# Side-chain replacements in an antibody Fv against an HPt domain-containing protein

The starting design was an antibody Fv modelled against a mostly helical surface of its target, an HPt domain-containing protein from Echinicola.

Target: MYELINKDVIFQFLGDDPELIRPMLEMVMNNNLTELDELDSLFDEGNYEEVRIKVHKAKSAMGYVGASSTKKMLQEIEKDVPNIYPQNITALKADIEIIKREISDFLGTLS

Starting design: VH: QVQLVQSGAEVKKPGASVKVSCKAFGYTFTSHEIHWVRQAPGQGLEWVGWINPNSGETNYAQKFQGRVTMTRDTSISTAYMELSRLRSDDTAVYYCARTKQKFRTLTIWGQGTMVTVSS VL: DIQMTQSPSSVSASVGDRVTIACRASESVGLFLNWYQQRPGKAPQLLIYAASRLQSGVPSRFSGSGSGTDFTLTINSLQPEDFATYYCQQSDDEPFTFGGGTKLEIK

The predicted pose of the binder on its target:
């Protein structure tokens, strides 16, 4: 049982074929979530549009891995990056680390 | 057996509103999103928005925000799309379609409703 | 919005020919790319989902490939019923935009 991701939601959105699930979840882990590691520097530079773009793409990915609480946090940040991002970045970073581990663990259960 | 049946063709004047219905048969209406897609004569497909029939939540393409309203009546398994302040370039066939949750594909389509906007 | 560009906009081909249709997304959509076939006067029908998976009942002469931004629909050994308009659609992020379509006409 996972804290943040939901395997039932993953199967609902991506089906039960490992050949579809694996590349999609590897893309989330290696691309969508990795790009979120860059948000602090983008925010400090005042590049709020790029923060919004990366947050928006991650939000969609959180939907199909079933990370509903993290998706809600990303939705709020997306609406008002300058004001909401600072309030949520610590919680977001913690979620990202948990989700990366959980996706990796889930991928390890696929034969 | 699974099908979506839409209301009949409409002729409207500029500035009016139109409300198209989409009745679902053969499945649990609240289990799948209903999407609306339009196609102007001789043109391509244009996504309008979706409604979640269980929650009533909607998402509209920005182009239609403020003019489109999607609703549903779960007691009769029917979705609705209302488009207001009609213009001549709203002339199109309007389709409803049901998603398959996997990859959010539009697997079941209604027959389409022609809406003609002319003075 | 994710913009979807299809090419060519039309193609003329003969029964038995092989046809390739391209679709490009303005940003990555992963495998959330679907292909629809629309015959004249009819509603669209799902042909391929997840970039490469055939919908139930679709003949094996249809195939799809690609991921991310660049996708291809291939029809091997065209049949008379394949003369239609084909649309790609991304289903990654709202609005779920369609390509402009490719009309396949008999030569």
């Amino acid at each position: 049982m996972y804290e943040l991701i939901n395997k039932d939601v993953i199967f609902q959105f991506l089906g039960d074929d490992p050949e579809l699930i694996r590349p999609m979840l590897e893309m989330v882990m290696n691309n969508n979530l990795t790009e979120l590691d860059e948000l602090d520097s983008l925010f400090d530079e005042g590049n709020y549009e790029e923060v919004r773009i990366k947050v928006h793409k991650a939000k969609s990915a959180m939907g199909y891995v079933g990370a509903s609480s993290t998706k809600k946090m990303l939705q709020e940040i997306e609406k008002d990056v300058p004001n909401i991002y600072p309030q949520n970045i610590t919680a977001l970073k913690a979620d990202i680390e948990i989700i990366k581990r959980e996706i990796s663990d889930f991928l390890g259960t696929l034969s | 057996q699974v099908q979506l049946v839409q209301s009949g063709a409409e002729v409207k004047k500029p500035g009016a509103s139109v409300k198209v219905s989409c009745k679902a048969f053969g499945y649990t209406f609240t289990s799948h999103e209903i999407h609306w897609v339009r196609q102007a004569p001789g043109q391509g497909l244009e996504w309008v928005g979706w409604i979640n029939p269980n929650s009533g939540e909607t998402n509209y393409a920005q182009k239609f925000q403020g003019r489109v309203t999607m609703t549903r009546d779960t007691s009769i398994s029917t979705a609705y799309m209302e488009l207001s302040r009609l213009r001549s370039d709203d002339t199109a066939v309007y389709y409803c379609a049901r998603t398959k949750q996997k990859f959010r594909t539009l697997t079941i389509w209604g027959q389409g409703t022609m809406v003609t906007v002319s003075s | 919005d994710i913009q979807m560009t299809q090419s060519p906009s039309s193609v003329s081909a003969s029964v038995g020919d092989r046809v390739t249709i391209a679709c490009r997304a303005s940003e990555s959509v992963g495998l959330f790319l679907n292909w629809y076939q629309q015959r004249p006067g009819k509603a669209p029908q799902l042909l391929i989902y997840a970039a490469s998976r055939l919908q139930s009942g679709v003949p094996s002469r249809f195939s799809g490939s690609g991921s991310g931004t660049d996708f291809t629909l291939t029809i091997n050994s065209l049949q008379p019923e394949d003369f239609a308009t084909y649309y790609c659609q991304q289903s990654d992020d709202e609005p779920f935009t369609f390509g402009g379509g490719t009309k396949l006409e008999i030569k």

H: and L: mark the binder's heavy and light chains, each numbered sequentially, while target residues have no prefix. CDR-H3 lay along Q12 to G15, CDR-L2 faced D17, E19 and L20, CDR-L1 covered M24 and Y64, and CDR-L3 reached H56 and S60. All structures and binding effects here were computed and would need confirming by experiment. Each mutant was compared with the parent sequence, meaning the best design up to that point.

## L:L31I and L:D93I

L:L31 rested against M24, and L:D93 hydrogen-bonded to H56 and S60. As long as both replacements were included, the binder was predicted to fall far short of the parent sequence. No reliable binding arrangement emerged, so contacts could not explain the loss.

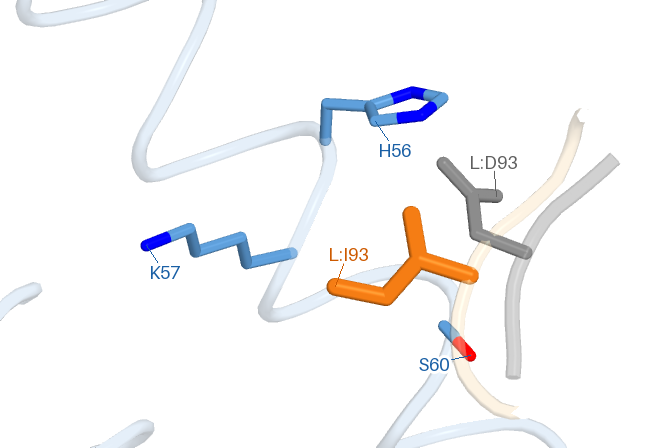
L:D93I near H56, K57 and S60, with the old side chain gray, the new one orange and target residues blue. Throughout, dashed lines are the polar contacts of just the one model drawn; the text goes by what most predictions agree on, which may be fewer bonds.

## H:K102T

H:K102 touched G15 and made a backbone hydrogen bond with Q12. The replacement probably impaired binding, according to the prediction. The mutant's placement was uncertain, but β-branched threonine may have disfavored the backbone shape needed for that bond.

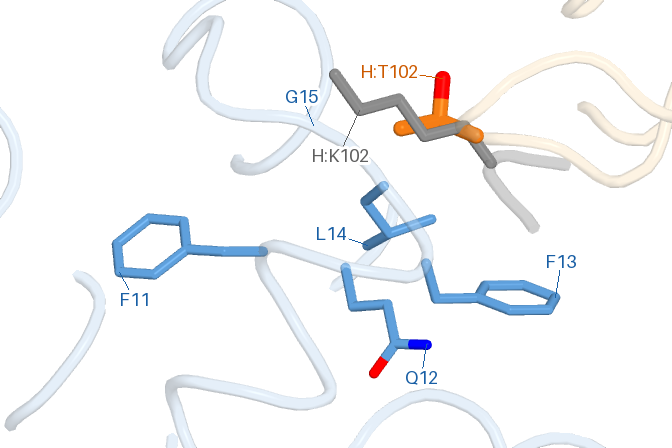
H:K102T beside the target stretch from F11 to G15.

## L:A50D and L:D93E

L:A50 contacted L20, while L:D93 engaged H56 and S60. The pair was flagged for a possible large loss of predicted affinity. No dependable complex was obtained. A charge beside hydrophobic L20, or a longer acid overshooting its partners, could have been responsible.

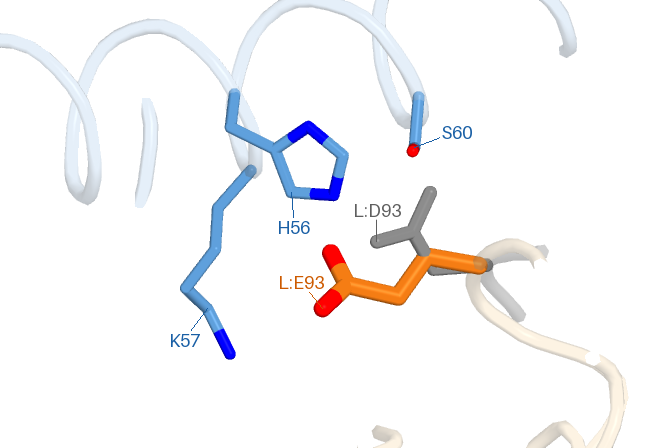
L:D93E laid onto the parent's pose near H56, K57 and S60.

## H:K102R and L:F32D

H:K102 paired with the Q12 backbone, and L:F32 lay against M24 and Y64. One would have expected this mutant to bind much more weakly than the parent sequence. Its position stayed unresolved. Burying aspartate against nonpolar side chains was plausibly costly, though neither replacement was tested alone.

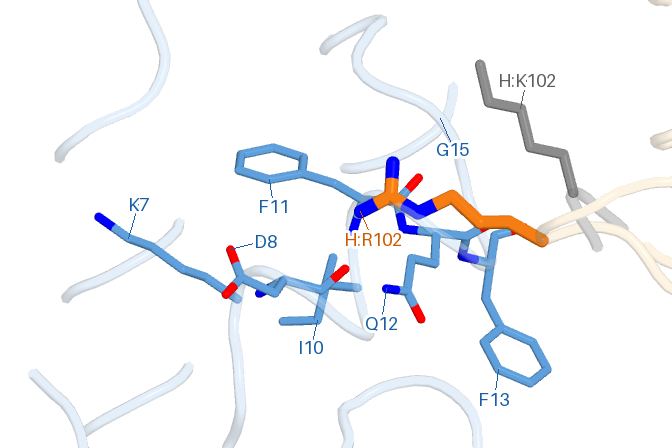
H:K102R laid onto the parent's pose, with target residues including F11, Q12, F13 and G15.

## H:R104K

H:R104 leaned on F13. With lysine included, the binder was predicted to track the parent sequence closely, and arginine was kept. Lysine also met F13, suggesting that either long, basic side chain could supply this contact.

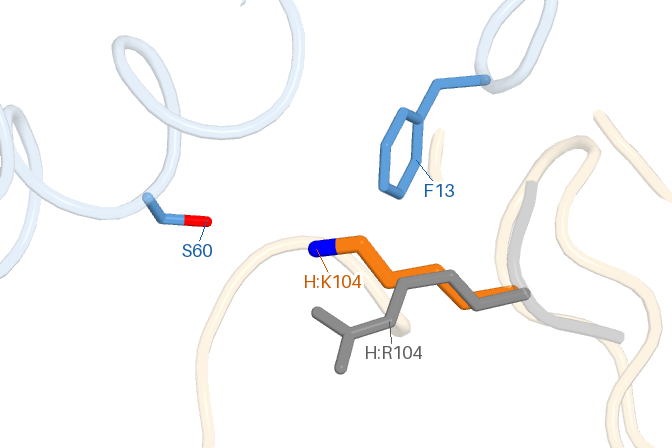
H:R104K with F13 and S60.

## L:R53Y

L:R53 formed salt bridges with D17 and E19 and touched L20. Tyrosine probably impaired modelled binding severely. The mutant could not be placed confidently, but a neutral ring presumably failed to replace a positive charge beside these acids.

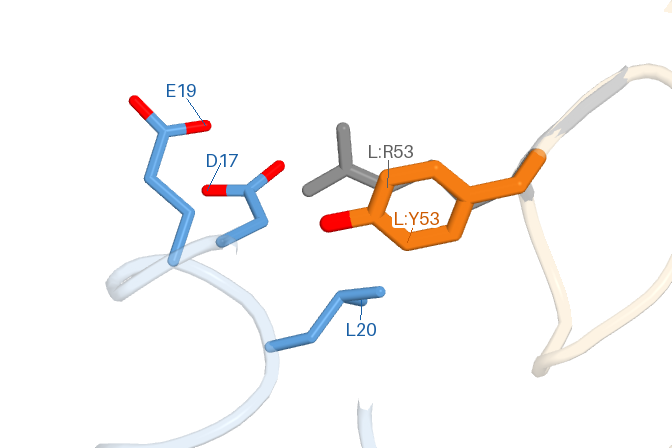
L:R53Y laid onto the parent's pose near D17, E19 and L20.

## L:L31I

L:L31, which contacted M24, was now replaced alone. The prediction flagged a possible steep drop in affinity, with no trustworthy pose. Isoleucine branches closer to the backbone than leucine and may have fitted poorly. This replacement could have sufficed for the earlier loss alongside L:D93I, whose own effect remained unknown.

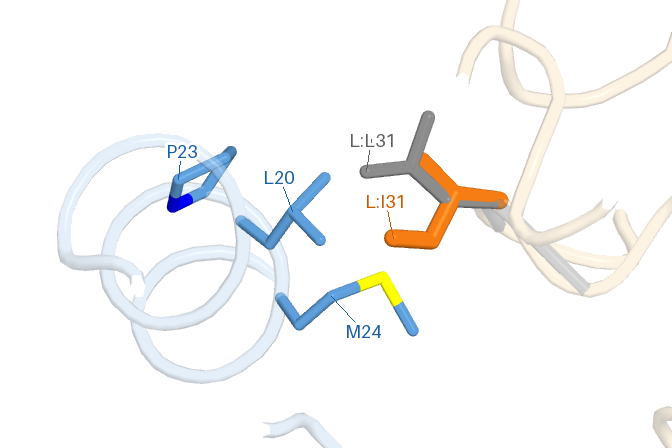
L:L31I laid onto the parent's pose near L20, P23 and M24.

## H:R104Y and L:R53W

H:R104 met F13, while L:R53 bridged to D17 and E19. One would have expected far weaker binding from this mutant than from the parent sequence. Its contacts could not be established. As with L:R53Y, losing the charge was a likely cause, although H:R104Y may have contributed.

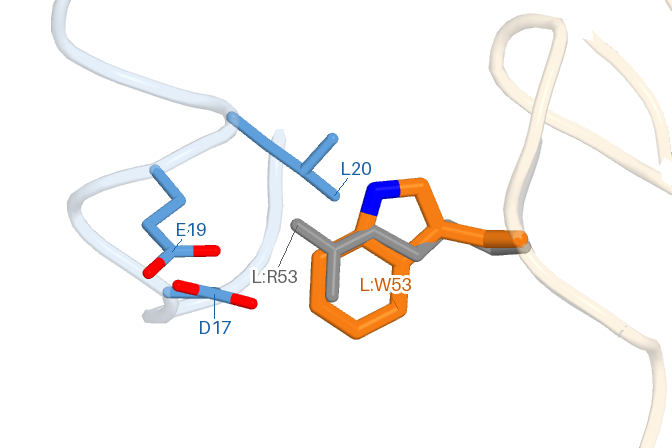
L:R53W laid onto the parent's pose near D17, E19 and L20.

## L:S91T

L:S91, in CDR-L3, had no consistent contact with the target. As long as L:S91T was included, the binder was predicted to outbind the parent sequence, and the replacement was carried forward. Threonine made no lasting contact either, so the interface did not explain the gain.

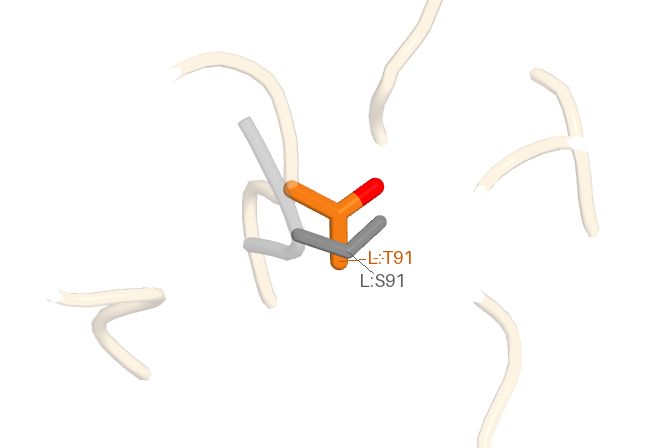
L:S91T, with no target residue close enough to be drawn.

## L:E27Y and L:G30F

In the new parent sequence, L:E27 formed a salt bridge with K57, and L:G30 only grazed M24 and M27. Together the replacements probably impaired predicted binding greatly. L:Y27 met I53, and L:F30 reached M24, M27, N32, A61 and Y64, but the K57 bridge disappeared, as did that between L:R53 and E19. The added packing apparently could not repay the lost charge pairing.

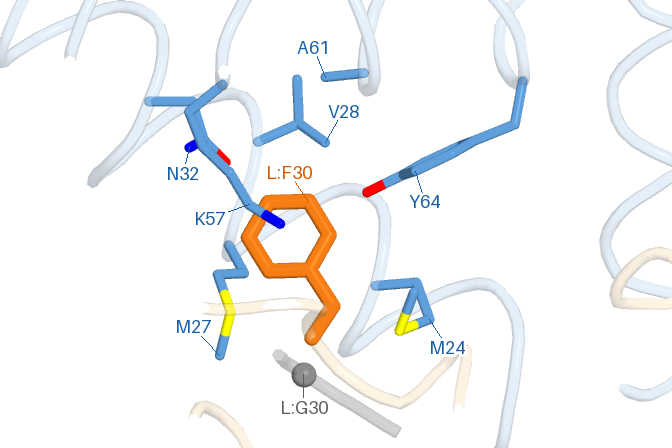
L:G30F among M24, M27, V28, N32, K57, A61 and Y64.

## L:G30M and L:F32M

L:G30 scarcely reached M24 and M27, while L:F32 contacted L14, M24 and Y64. This pair was flagged for a possible gain in predicted affinity, and both replacements joined the parent sequence.

L:M30 settled against M24, M27, V28 and Y64, L:M32 retained M24 and Y64, and L:D92 gained hydrogen bonds to Y64. Flexible methionines may have filled this hydrophobic patch without disturbing the salt bridges, unlike the preceding aromatic pair.

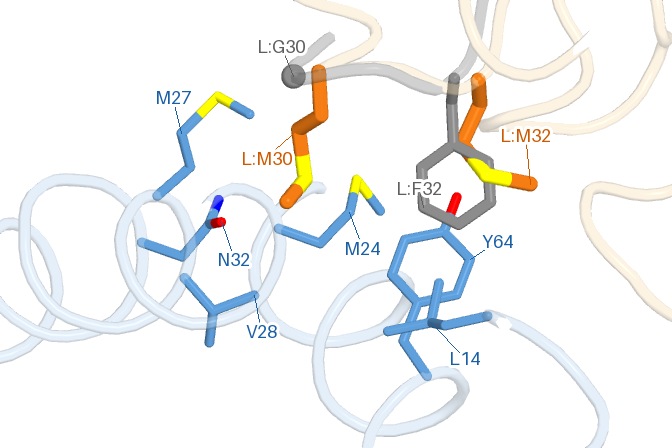
L:G30M and L:F32M with L14, M24, M27, V28, N32 and Y64.

## L:M32F

L:M32 lay against M24 and Y64, and this mutant restored phenylalanine while keeping L:M30. One would have expected it to bind more weakly than the parent sequence, so methionine stayed.

The ring still met both residues, and H:Q101 now touched Q12, but L:D92 lost its hydrogen bonds to Y64 and L:L31 lost contact with P23. With L:M30 present, L:M32 seemed to help by letting other residues sit favorably.

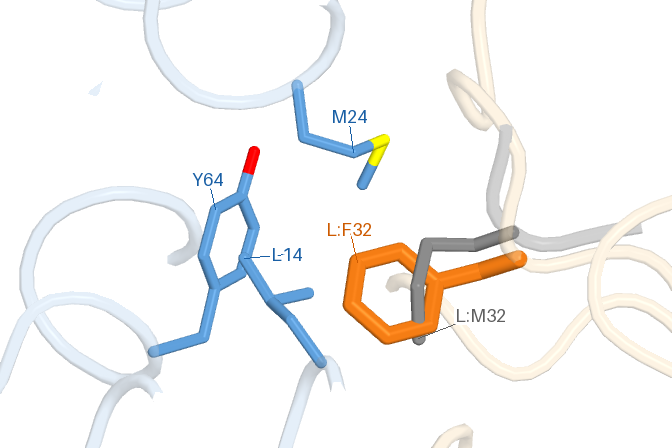
L:M32F beside L14, M24 and Y64.

## L:R53E and L:D92G

L:R53 paired with D17 and E19, and L:D92 hydrogen-bonded to S60 and Y64. With both replacements included, the binder was predicted to underperform the parent sequence by a wide margin.

L:E53 merely brushed L20, and L:G92 hardly met S60 or Y64. CDR-L1 also lost some packing, though H:R104, L:T91 and L:D93 gained hydrogen bonds. Charge repulsion was a plausible cause, consistent with the other mutants lacking L:R53, but glycine's share was not isolated.

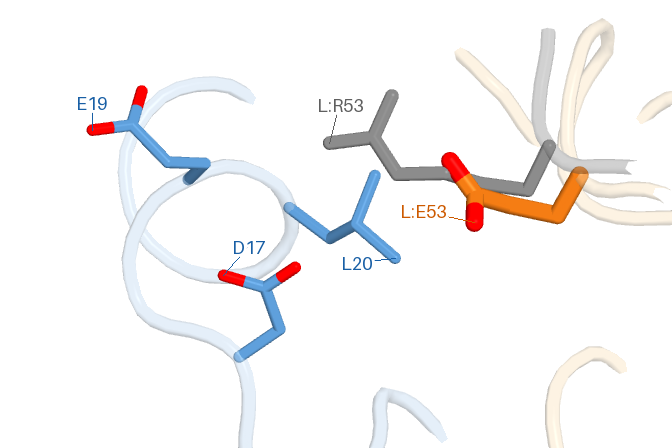
L:R53E with D17, E19 and L20.

## H:F103L

H:F103 made a backbone hydrogen bond with F13 and nestled against L14, L20 and M24. Leucine probably caused a large decline in computed binding. It retained only the L14 contact, while H:K102 lost L14 and L:R53 lost L20. Hydrophobicity alone seemed insufficient, and the ring's reach may have held the neighboring contacts together.

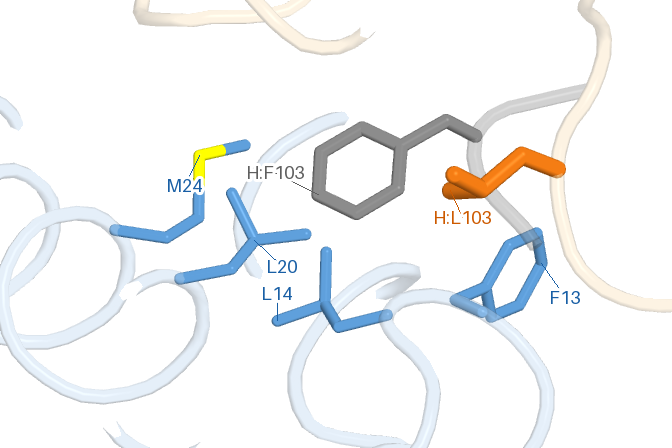
H:F103L with F13, L14, L20 and M24.

## H:K102M and H:F103Q

H:K102 and H:F103 paired with the backbones of Q12 and F13, respectively. The prediction flagged a possible major affinity loss. H:M102 took over the F13 bond and L:S67 reached M27, but H:Q103 made only glancing contacts. Losing the ring was again a likely cause, although H:K102M was not tested separately.

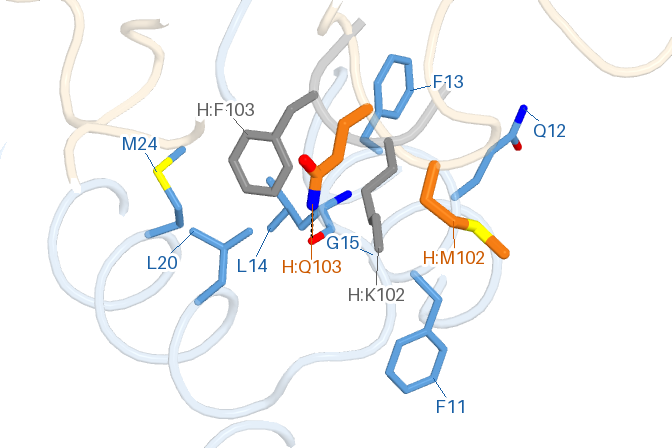
H:K102M and H:F103Q near F11 to G15, L20 and M24.

## The resulting design and the target's preferences

The best design carried L:G30M, L:F32M and L:S91T. It was predicted to bind far better than the starting design, with moderate confidence in its modelled interface.

Final design: VH: QVQLVQSGAEVKKPGASVKVSCKAFGYTFTSHEIHWVRQAPGQGLEWVGWINPNSGETNYAQKFQGRVTMTRDTSISTAYMELSRLRSDDTAVYYCARTKQKFRTLTIWGQGTMVTVSS VL: DIQMTQSPSSVSASVGDRVTIACRASESVMLMLNWYQQRPGKAPQLLIYAASRLQSGVPSRFSGSGSGTDFTLTINSLQPEDFATYYCQQTDDEPFTFGGGTKLEIK

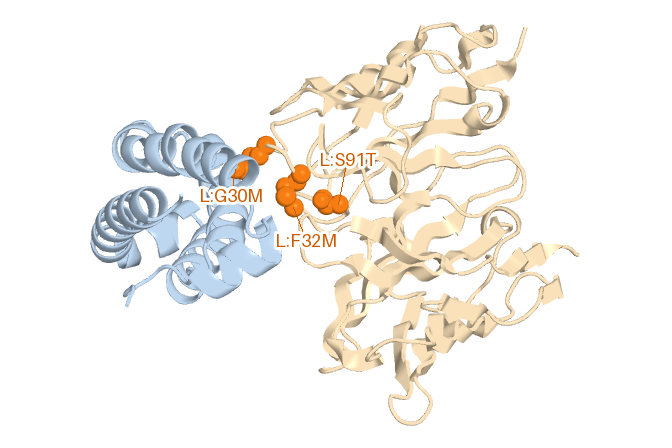
The whole final complex, with the target pale blue, the binder pale orange and side chains that differ from the start as orange spheres.

The predictions favored an aromatic anchor at H:F103 against L14, L20 and M24, backbone pairing of CDR-H3 with Q12 and F13, and a positive L:R53 facing D17 and E19. Over the patch around M24 and Y64, they favored flexible, nonpolar L:M30 and L:M32 flanking L:L31. They also preferred threonine at L:91 and accepted arginine or lysine at H:104. Small L:A50 and hydrogen-bonding L:D92 and L:D93 completed the interface, but were only replaced alongside other residues, so their requirements were less certain.

The clearest things to avoid were trading the H:F103 ring for a smaller side chain, removing the L:R53 charge, and introducing β-branching at L:31 or H:102. Paired replacements also cautioned against acids facing hydrophobic surfaces and against extra packing gained at the expense of salt bridges.